Client: A glutamine on one strand of my target, a CENP-V/GFA domain-containing protein from Pseudomonadota, meets my nanobody through both packing and hydrogen bonds.

The target is: MSEKYFATGQCLCGKISYTIFAPPRVMSQCHCDDCRKATGTGHASNAFFKQQDVQIIGEPRSYDSVADSGSIVTRYFCPVCGSLLFGALGGIKNVLAVAVGSLDDSSWFKPSVIVYNKRKPHWDFMDPDIPTYAEMPPSVVKK

The starting binder is: EVQLVESGGGVVQPGGSLRLSCVASRIDFSEVFMAWYRQTPGNQRDWLATINPRSYTGYADSVKGRFTVSRDNAKNTVYLQMNSLRPEDTALYYCRDYLGSYWGQGTLVTVSS

Computed backbone of the complex, before any changes:
């Protein structure tokens, strides 16, 4: 492939990899219980892309959960090494969240929002300059 | 409910070629990844190829260079061109909404040794 790309990433074992061809629409961090349990740390860090701008090699396995909103969240991980790679949010069509920890170079990641701060563990220090909300933002309309 | 219908399977000699088709309905076809898988008796389905909405493709090592996935969004159809077929390619072939849960019924490909 000689085409210009924005970013690449992969799981720990390399069996699943991806290429991203355009900048993210949104970058965020979340402390909700599901995000902490799915990542095994104090928060998830996600960059959200149009699905059409992402190409995936390999086959991730998926797990569905029901968010507080009632929407289905599908998380995609490598069945061999367990790495969390992607998320799909019910009610938000054609968007794919990419777990920032799976990127080959994440130096461009600059989240614009932190959500579910009421669930943040005391040991999980975050950038105080990022707009932070106890839950989802007060005027949230499902995006 | 989403429907995916595969066709184009059959019997072919080693070294031969086949083209599989999968027609999708009741799905926003132009907006989703499509994928091809195959399954032999007693085994799980194996991923072969993906194609994203902009026709970027990815392939499993076992078929790279021999198989080509393509799509025609006007016809809601994804294709798998299979060249240089081998007896070990004998399987039931499925298309799938790759990030979803919908599968076709499968089309049988037999490569006679």
């Amino acid at each position: 492939m000689s085409e210009k790309y924005f970013a690449t990433g992969q799981c720990l074992c390399g069996k699943i990899s991806y290429t991203i061809f355009a900048p993210p629409r949104v970058m965020s961090q979340c402390h909700c219980d599901d995000c902490r349990k799915a990542t095994g740390t104090g928060h998830a860090s996600n960059a959200f892309f149009k699905q059409q701008d992402v190409q995936i090699i390999g086959e991730p396995r998926s797990y569905d959960s029901v968010a507080d909103s009632g929407s289905i969240v599908t998380r995609y991980f490598c069945p061999v090494c367990g790495s969390l790679l992607f998320g799909a949010l019910g009610g938000i069509k054609n968007v794919l969240a990419v777990a920032v920890g799976s990127l080959d170079d994440s130096s461009w990641f600059k989240p614009s929002v932190i959500v579910y701060n009421k669930r943040k563990p005391h040991w999980d220090f975050m950038d105080p300059d990022i707009p932070t909300y106890a839950e989802m933002p007060p005027s949230v309309v499902k995006k | 409910e989403v429907q995916l219908v595969e066709s184009g399977g059959g019997v072919v000699q080693p070294g031969g070629s086949l083209r599989l088709s999968c027609v999708a309905s009741r799905i926003d076809f132009s907006e989703v990844f499509m994928a091809w898988y195959r399954q032999t008796p007693g085994n799980q389905r194996d991923w072969l190829a993906t194609i994203n909405p902009r026709s970027y493709t990815g392939y499993a090592d076992s078929v790279k260079g021999r198989f080509t996935v393509s799509r025609d969004n006007a016809k809601n159809t994804v294709y798998l061109q299979m060249n240089s077929l081998r007896p070990e390619d004998t399987a039931l072939y499925y298309c799938r909404d790759y990030l979803g849960s919908y599968w076709g019924q499968g089309t049988l490909v037999t490569v006679s040794s």

How do they fit together?

Consultant: Every structure and binding effect here is a computed estimate, unchecked by experiment. That glutamine is Gln55, numbering each chain sequentially rather than by an antibody scheme. The binder's CDR2 meets it, while CDR1, CDR3 and the framework cover neighboring target residues between Gln51 and Glu59. Each variant is built on and compared with the baseline, the best design so far.

Client: What does R54Q do? Binder Arg54, in CDR2, rests against target Gln52 and forms a salt bridge with Asp53.

Consultant: Predicted affinity rises, making this variant the baseline. Gln54 still touches target Gln52 and hydrogen-bonds to its backbone and to Asp53, although binder Tyr56 loses a hydrogen bond to target Glu3. A shorter, neutral amide may fit this loop better.

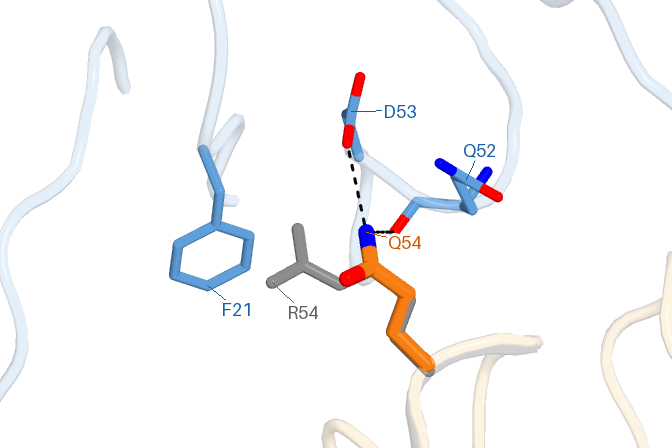
R54Q is shown with the old side chain gray, the new one orange, and target Phe21, Gln52 and Asp53 blue. Each close-up shows one of several predicted models, with close polar atoms joined by dashes; the text counts only contacts that most of the models share.

Client: And F33L with S55G? In CDR1, Phe33 contacts target Gln51, Val54 and Ile56; CDR2's Ser55 has no steady partner.

Consultant: The pair comes out ahead in the prediction and joins the baseline. Leu33 packs against target Gln51, Gln55 and Ile56, its backbone bonding to Gln51. Nearby binder residues gain contacts with target Gln51, Gln52 and Asn94, while CDR2 loses some with Gln52. The smaller leucine may let CDR1 settle closer, but neither replacement can be credited alone.

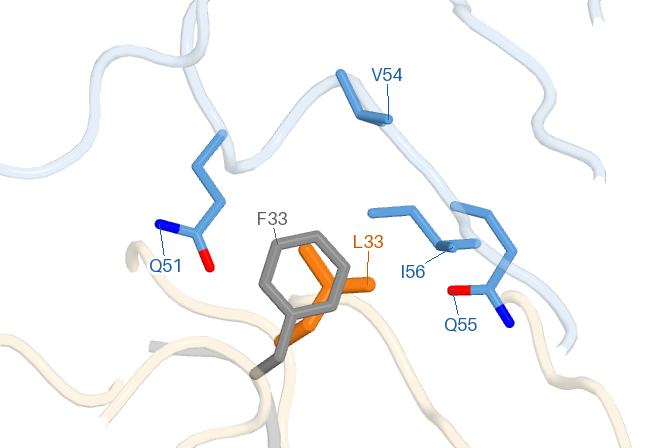
F33L appears beside target Gln51, Val54, Gln55 and Ile56.

Client: How about T50I with P53R, in CDR2? Thr50 hydrogen-bonds to target Gln55 and the Ile56 backbone, and Pro53 leans on target Gln52.

Consultant: Predicted binding is sharply reduced, and no reliable bound arrangement emerges. Isoleucine lacks threonine's hydroxyl, and arginine trades a rigid ring for a long, charged chain; either could unsettle the loop.

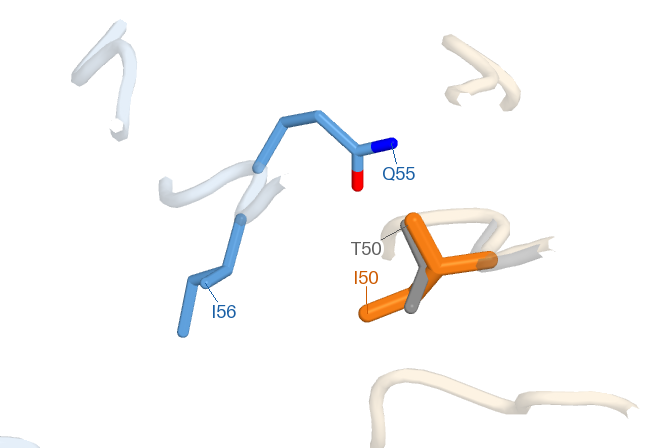
T50I is overlaid on the baseline's pose near target Gln55 and Ile56.

Client: Take Y56F with L99I. Binder Tyr56 touches target Glu3, Phe21 and Gln55, and CDR3's Leu99 touches target Tyr76 and Leu96. Their backbones bond to Gln55 and Tyr76, respectively.

Consultant: This variant comes out far behind in the prediction. All those contacts persist, and Ile99 also reaches target Gln51, so the contacts don't explain the drop.

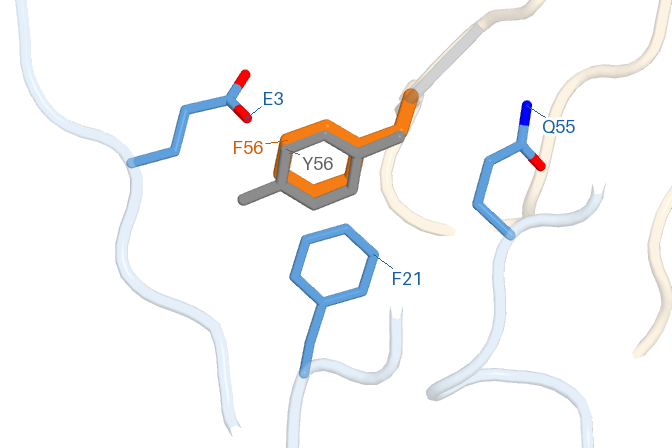
Y56F faces target Glu3, Phe21 and Gln55.

Client: What of L33F with Y56W? These replace the leucine over target Gln51, Gln55 and Ile56 and the tyrosine against target Phe21.

Consultant: Predicted affinity falls steeply. The binder cannot be placed with confidence. Both side chains grow, so crowding is plausible, although the starting design accommodates Phe33.

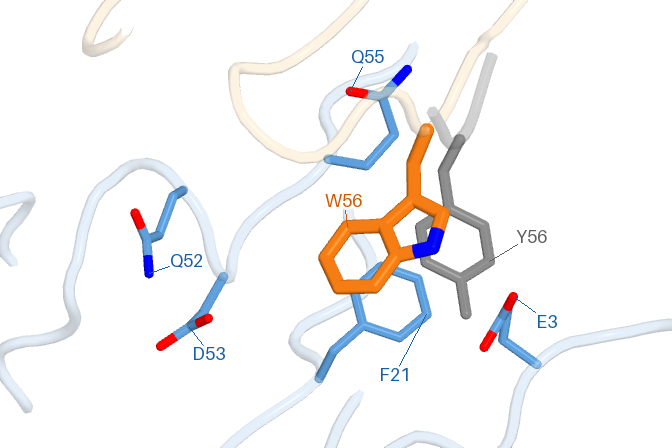
Y56W is drawn with target Glu3, Phe21, Gln52, Asp53 and Gln55.

Client: And D97N with Y98F, in CDR3? Asp97 grazes target Gln51; Tyr98 lies against target Ile56 and Pro60 and hydrogen-bonds to the Gly58 backbone.

Consultant: Predicted binding is improved, and both replacements enter the baseline. Phe98 keeps the ring's packing without the hydrogen bond, Asn97 remains marginal, and binder Leu99 gains contact with target Ile56. This nonpolar patch may need only the ring, though removing the aspartate's charge could also contribute.

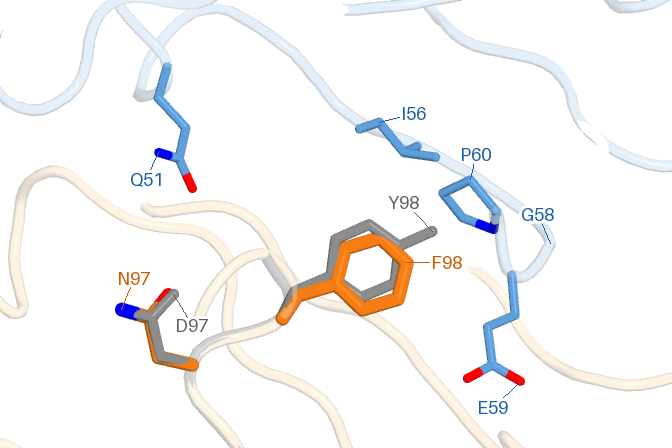
Y98F and D97N appear with target Gln51, Ile56, Gly58 and Pro60.

Client: What happens with I51V and Y56D? Binder Ile51 only brushes target Gln55, whereas Tyr56 covers target Glu3, Phe21 and Gln55.

Consultant: There is a large fall in predicted affinity. Val51 stays peripheral, and Asp56 keeps target Phe21 and Gln55 but loses Glu3, perhaps through charge repulsion. Binder Thr50 and Asn52 each lose a hydrogen bond to the strand. At target Glu59, binder Trp47 gains a backbone bond while Tyr37 loses its packing.

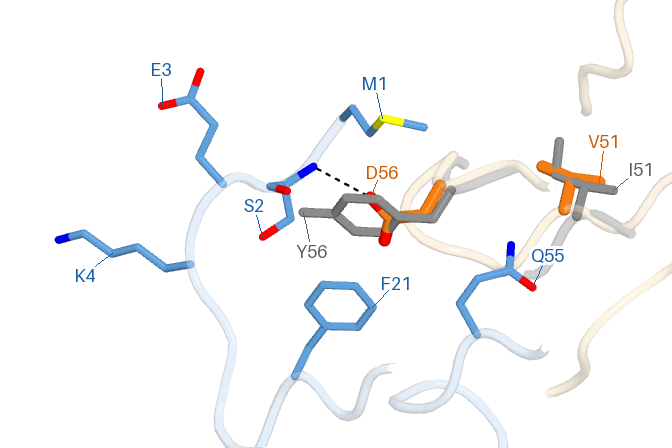
Y56D and I51V are shown near target Glu3, Lys4, Phe21 and Gln55.

Client: Suppose Y56D comes with F98G, replacing the rings that lie against target Phe21 and against Ile56 and Pro60.

Consultant: The prediction puts that variant far behind, with no dependable complex. Stripping aromatic packing from two parts of the interface is a likely cause, and glycine may also loosen CDR3.

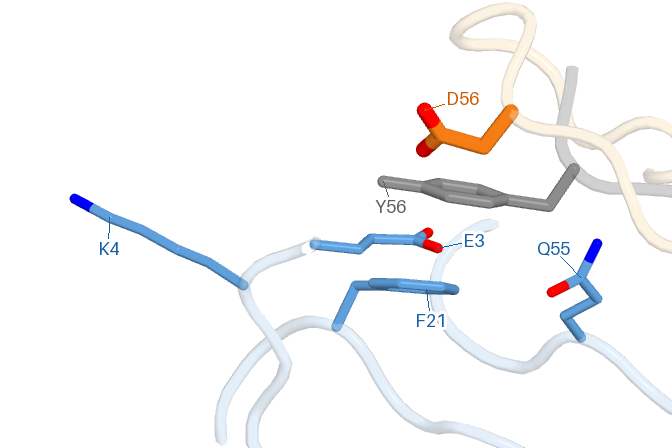
Y56D is pictured with target Glu3, Lys4, Phe21 and Gln55.

Client: What about N52Q alone? In CDR2, Asn52 hydrogen-bonds to the backbone of target Val54 and packs against Gln55.

Consultant: Predicted binding is greatly reduced, and the binder's position becomes uncertain. Glutamine keeps the amide but adds a carbon, which suggests that the bond to the backbone needs a precise reach.

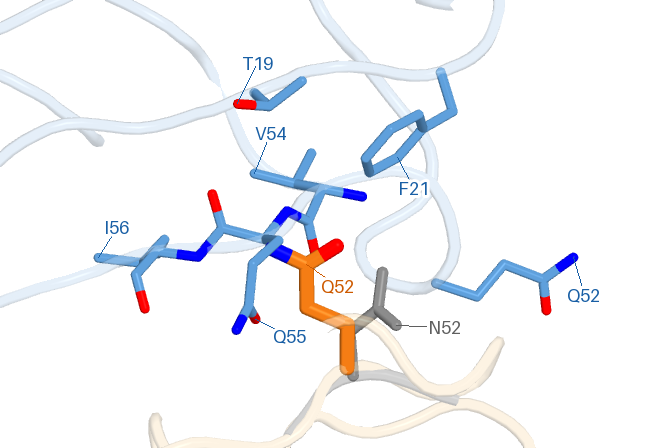
N52Q is overlaid on the baseline's pose near target Gln52, Val54 and Gln55.

Client: And E31S with L33Q, in CDR1? Glu31 bonds backbone to backbone with target Gln52, and both touches and hydrogen-bonds to Asn94. Leu33 sits on target Gln51, Gln55 and Ile56.

Consultant: Predicted affinity falls a long way. Ser31 retains only packing with target Asn94, and Gln33 exchanges leucine's contacts for a bond to the target's Ile56 backbone. Binder Asn52 gains a backbone bond to target Gln55 as Thr50 loses one, and binder Asp28 and Val32 lose their links to target Lys93 and Gln51. The new polar bonds apparently cannot make up for a looser CDR1.

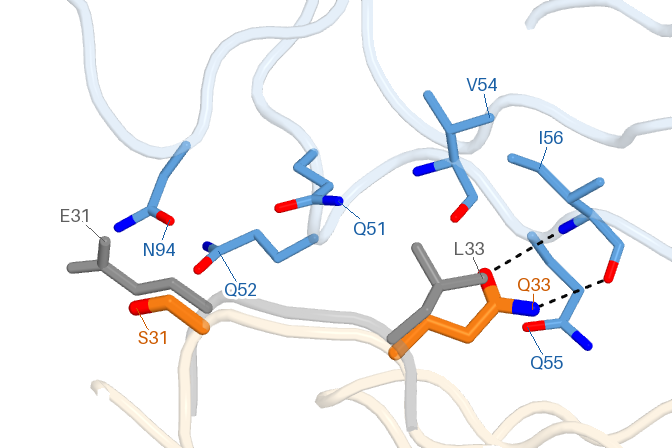
L33Q and E31S appear with target Gln51, Gln52, Ile56 and Asn94.

Client: How does N52R fare, replacing the asparagine bonded to the target's Val54 backbone?

Consultant: It comes out far behind in the prediction. There is no trustworthy pose to inspect, but arginine is probably too long for a position so near the strand.

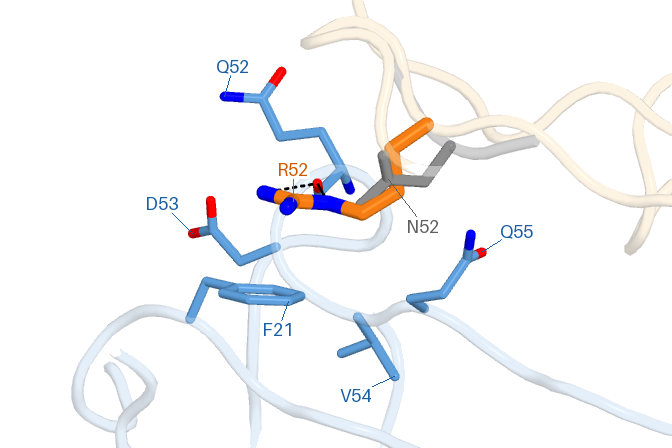
N52R is drawn with target Phe21, Gln52, Asp53, Val54 and Gln55.

Client: And D28W? In CDR1, Asp28 makes a salt bridge with target Lys93 and a hydrogen bond with Asn94.

Consultant: Predicted affinity falls. Trp28 finds no lasting partner, and binder Leu99 slips off target Ile56. A small acid seems better matched to this lysine-bearing loop than a bulky, uncharged ring.

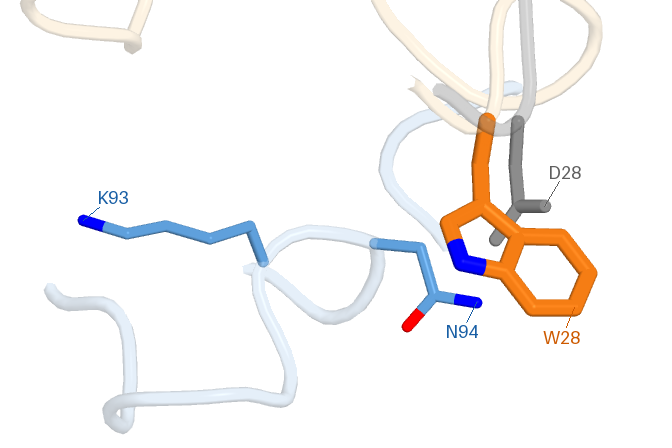
D28W is shown with target Lys93 and Asn94.

Client: What if E31S is paired with L33E? In the baseline, binder Glu31 meets target Gln52 and Asn94, and binder Leu33 covers target Gln51, Gln55 and Ile56.

Consultant: Predicted affinity falls sharply, and the binder has no well-defined place on the target. Putting a charge against the target's nonpolar Ile56 could be costly. However, both polar replacements of Leu33 come with E31S, so the serine may account for some or all of the loss.

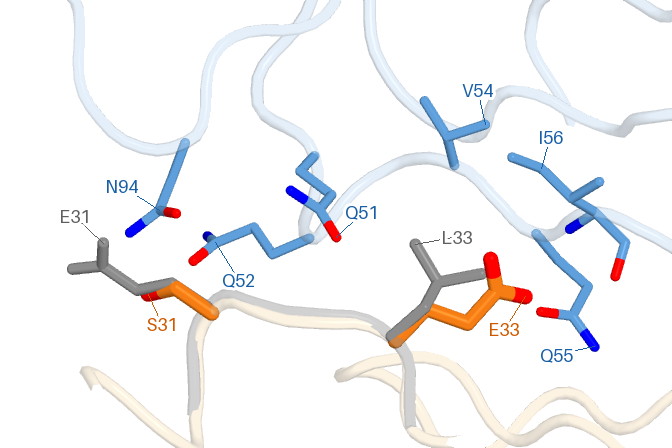
L33E and E31S are overlaid on the baseline's pose near target Gln51, Gln52, Ile56 and Asn94.

Client: What do S30A and T57D do? Binder Ser30, in CDR1, skims target Gln52, and binder Thr57, in CDR2, skims target Gln55.

Consultant: Predicted binding is essentially unchanged, so the baseline stays. Ala30 and Asp57 hardly reach the target either, which may explain the tolerance, although binder Leu99 loses contact with target Ile56.

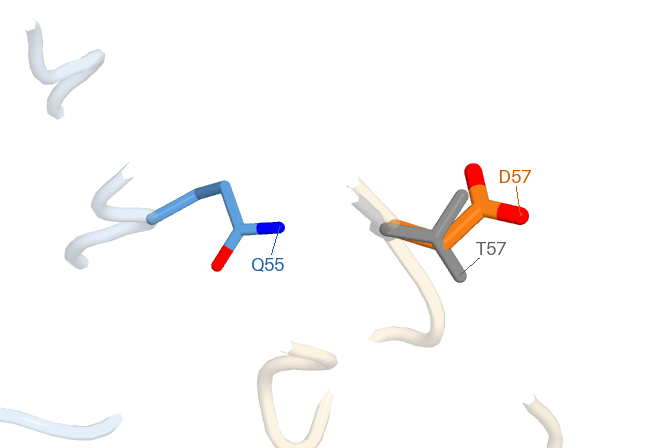
T57D appears beside target Gln55.

Client: And N52L, at the asparagine that meets target Val54 and Gln55?

Consultant: Predicted binding is heavily reduced, with no convincing placement. Leucine is near asparagine in size, but its side chain cannot hydrogen-bond. Taken with glutamine and arginine, this suggests that the position needs both short reach and polarity.

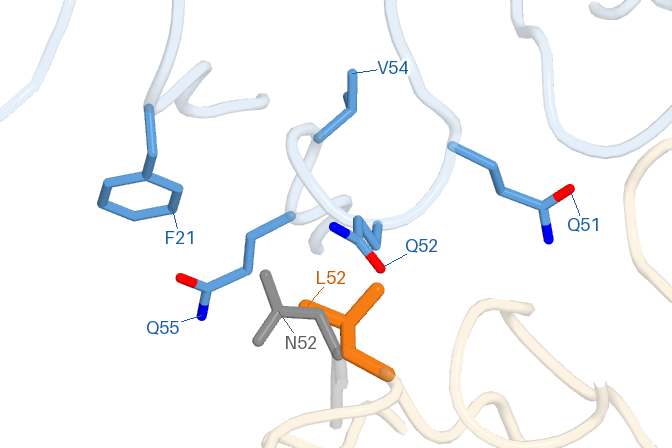
N52L is shown with target Phe21, Gln51, Gln52, Val54 and Gln55.

Client: Which design is best overall?

Consultant: The one carrying F33L, R54Q, S55G, D97N and Y98F. It comes out far ahead of the starting binder in the prediction, with a confidently modeled interface.

Its sequence is: EVQLVESGGGVVQPGGSLRLSCVASRIDFSEVLMAWYRQTPGNQRDWLATINPQGYTGYADSVKGRFTVSRDNAKNTVYLQMNSLRPEDTALYYCRNFLGSYWGQGTLVTVSS

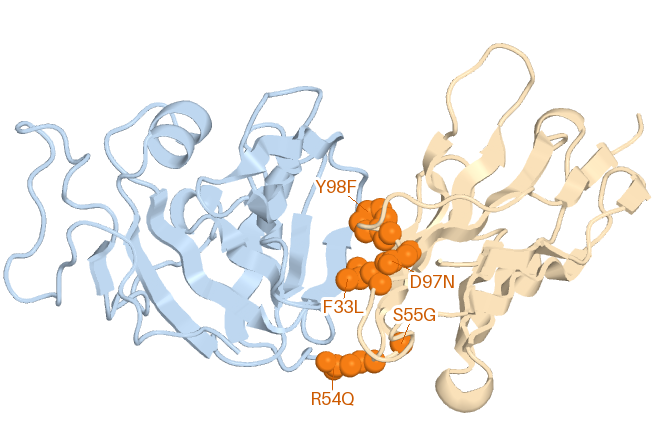
The whole final complex shows the target in pale blue, the binder in pale orange, and the side chains that differ from the start as orange spheres.

Client: So what does this target want from a binder?

Consultant: The predictions favor hydrogen bonds along the target's Gln55 strand, flanked by nonpolar packing. The clearest cases, each replaced alone, are binder Asn52, a short amide for the target's Val54 backbone, and binder Asp28, an acid for target Lys93. Neutral Gln54 is also preferred over arginine.

The paired replacements are less conclusive, but they favor binder Leu33 and Phe98 around target Ile56, binder Tyr56 against target Phe21, and keeping binder Glu31, Thr50, Pro53 and Leu99. The framework's Tyr37 and Trp47 meet target Glu59, though no variant tests them.

The predictions argue against longer or nonpolar side chains at binder position 52 and a bulky ring at 28, and more tentatively against polar side chains at 33, replacing the tyrosine at 56, or removing the ring at 98.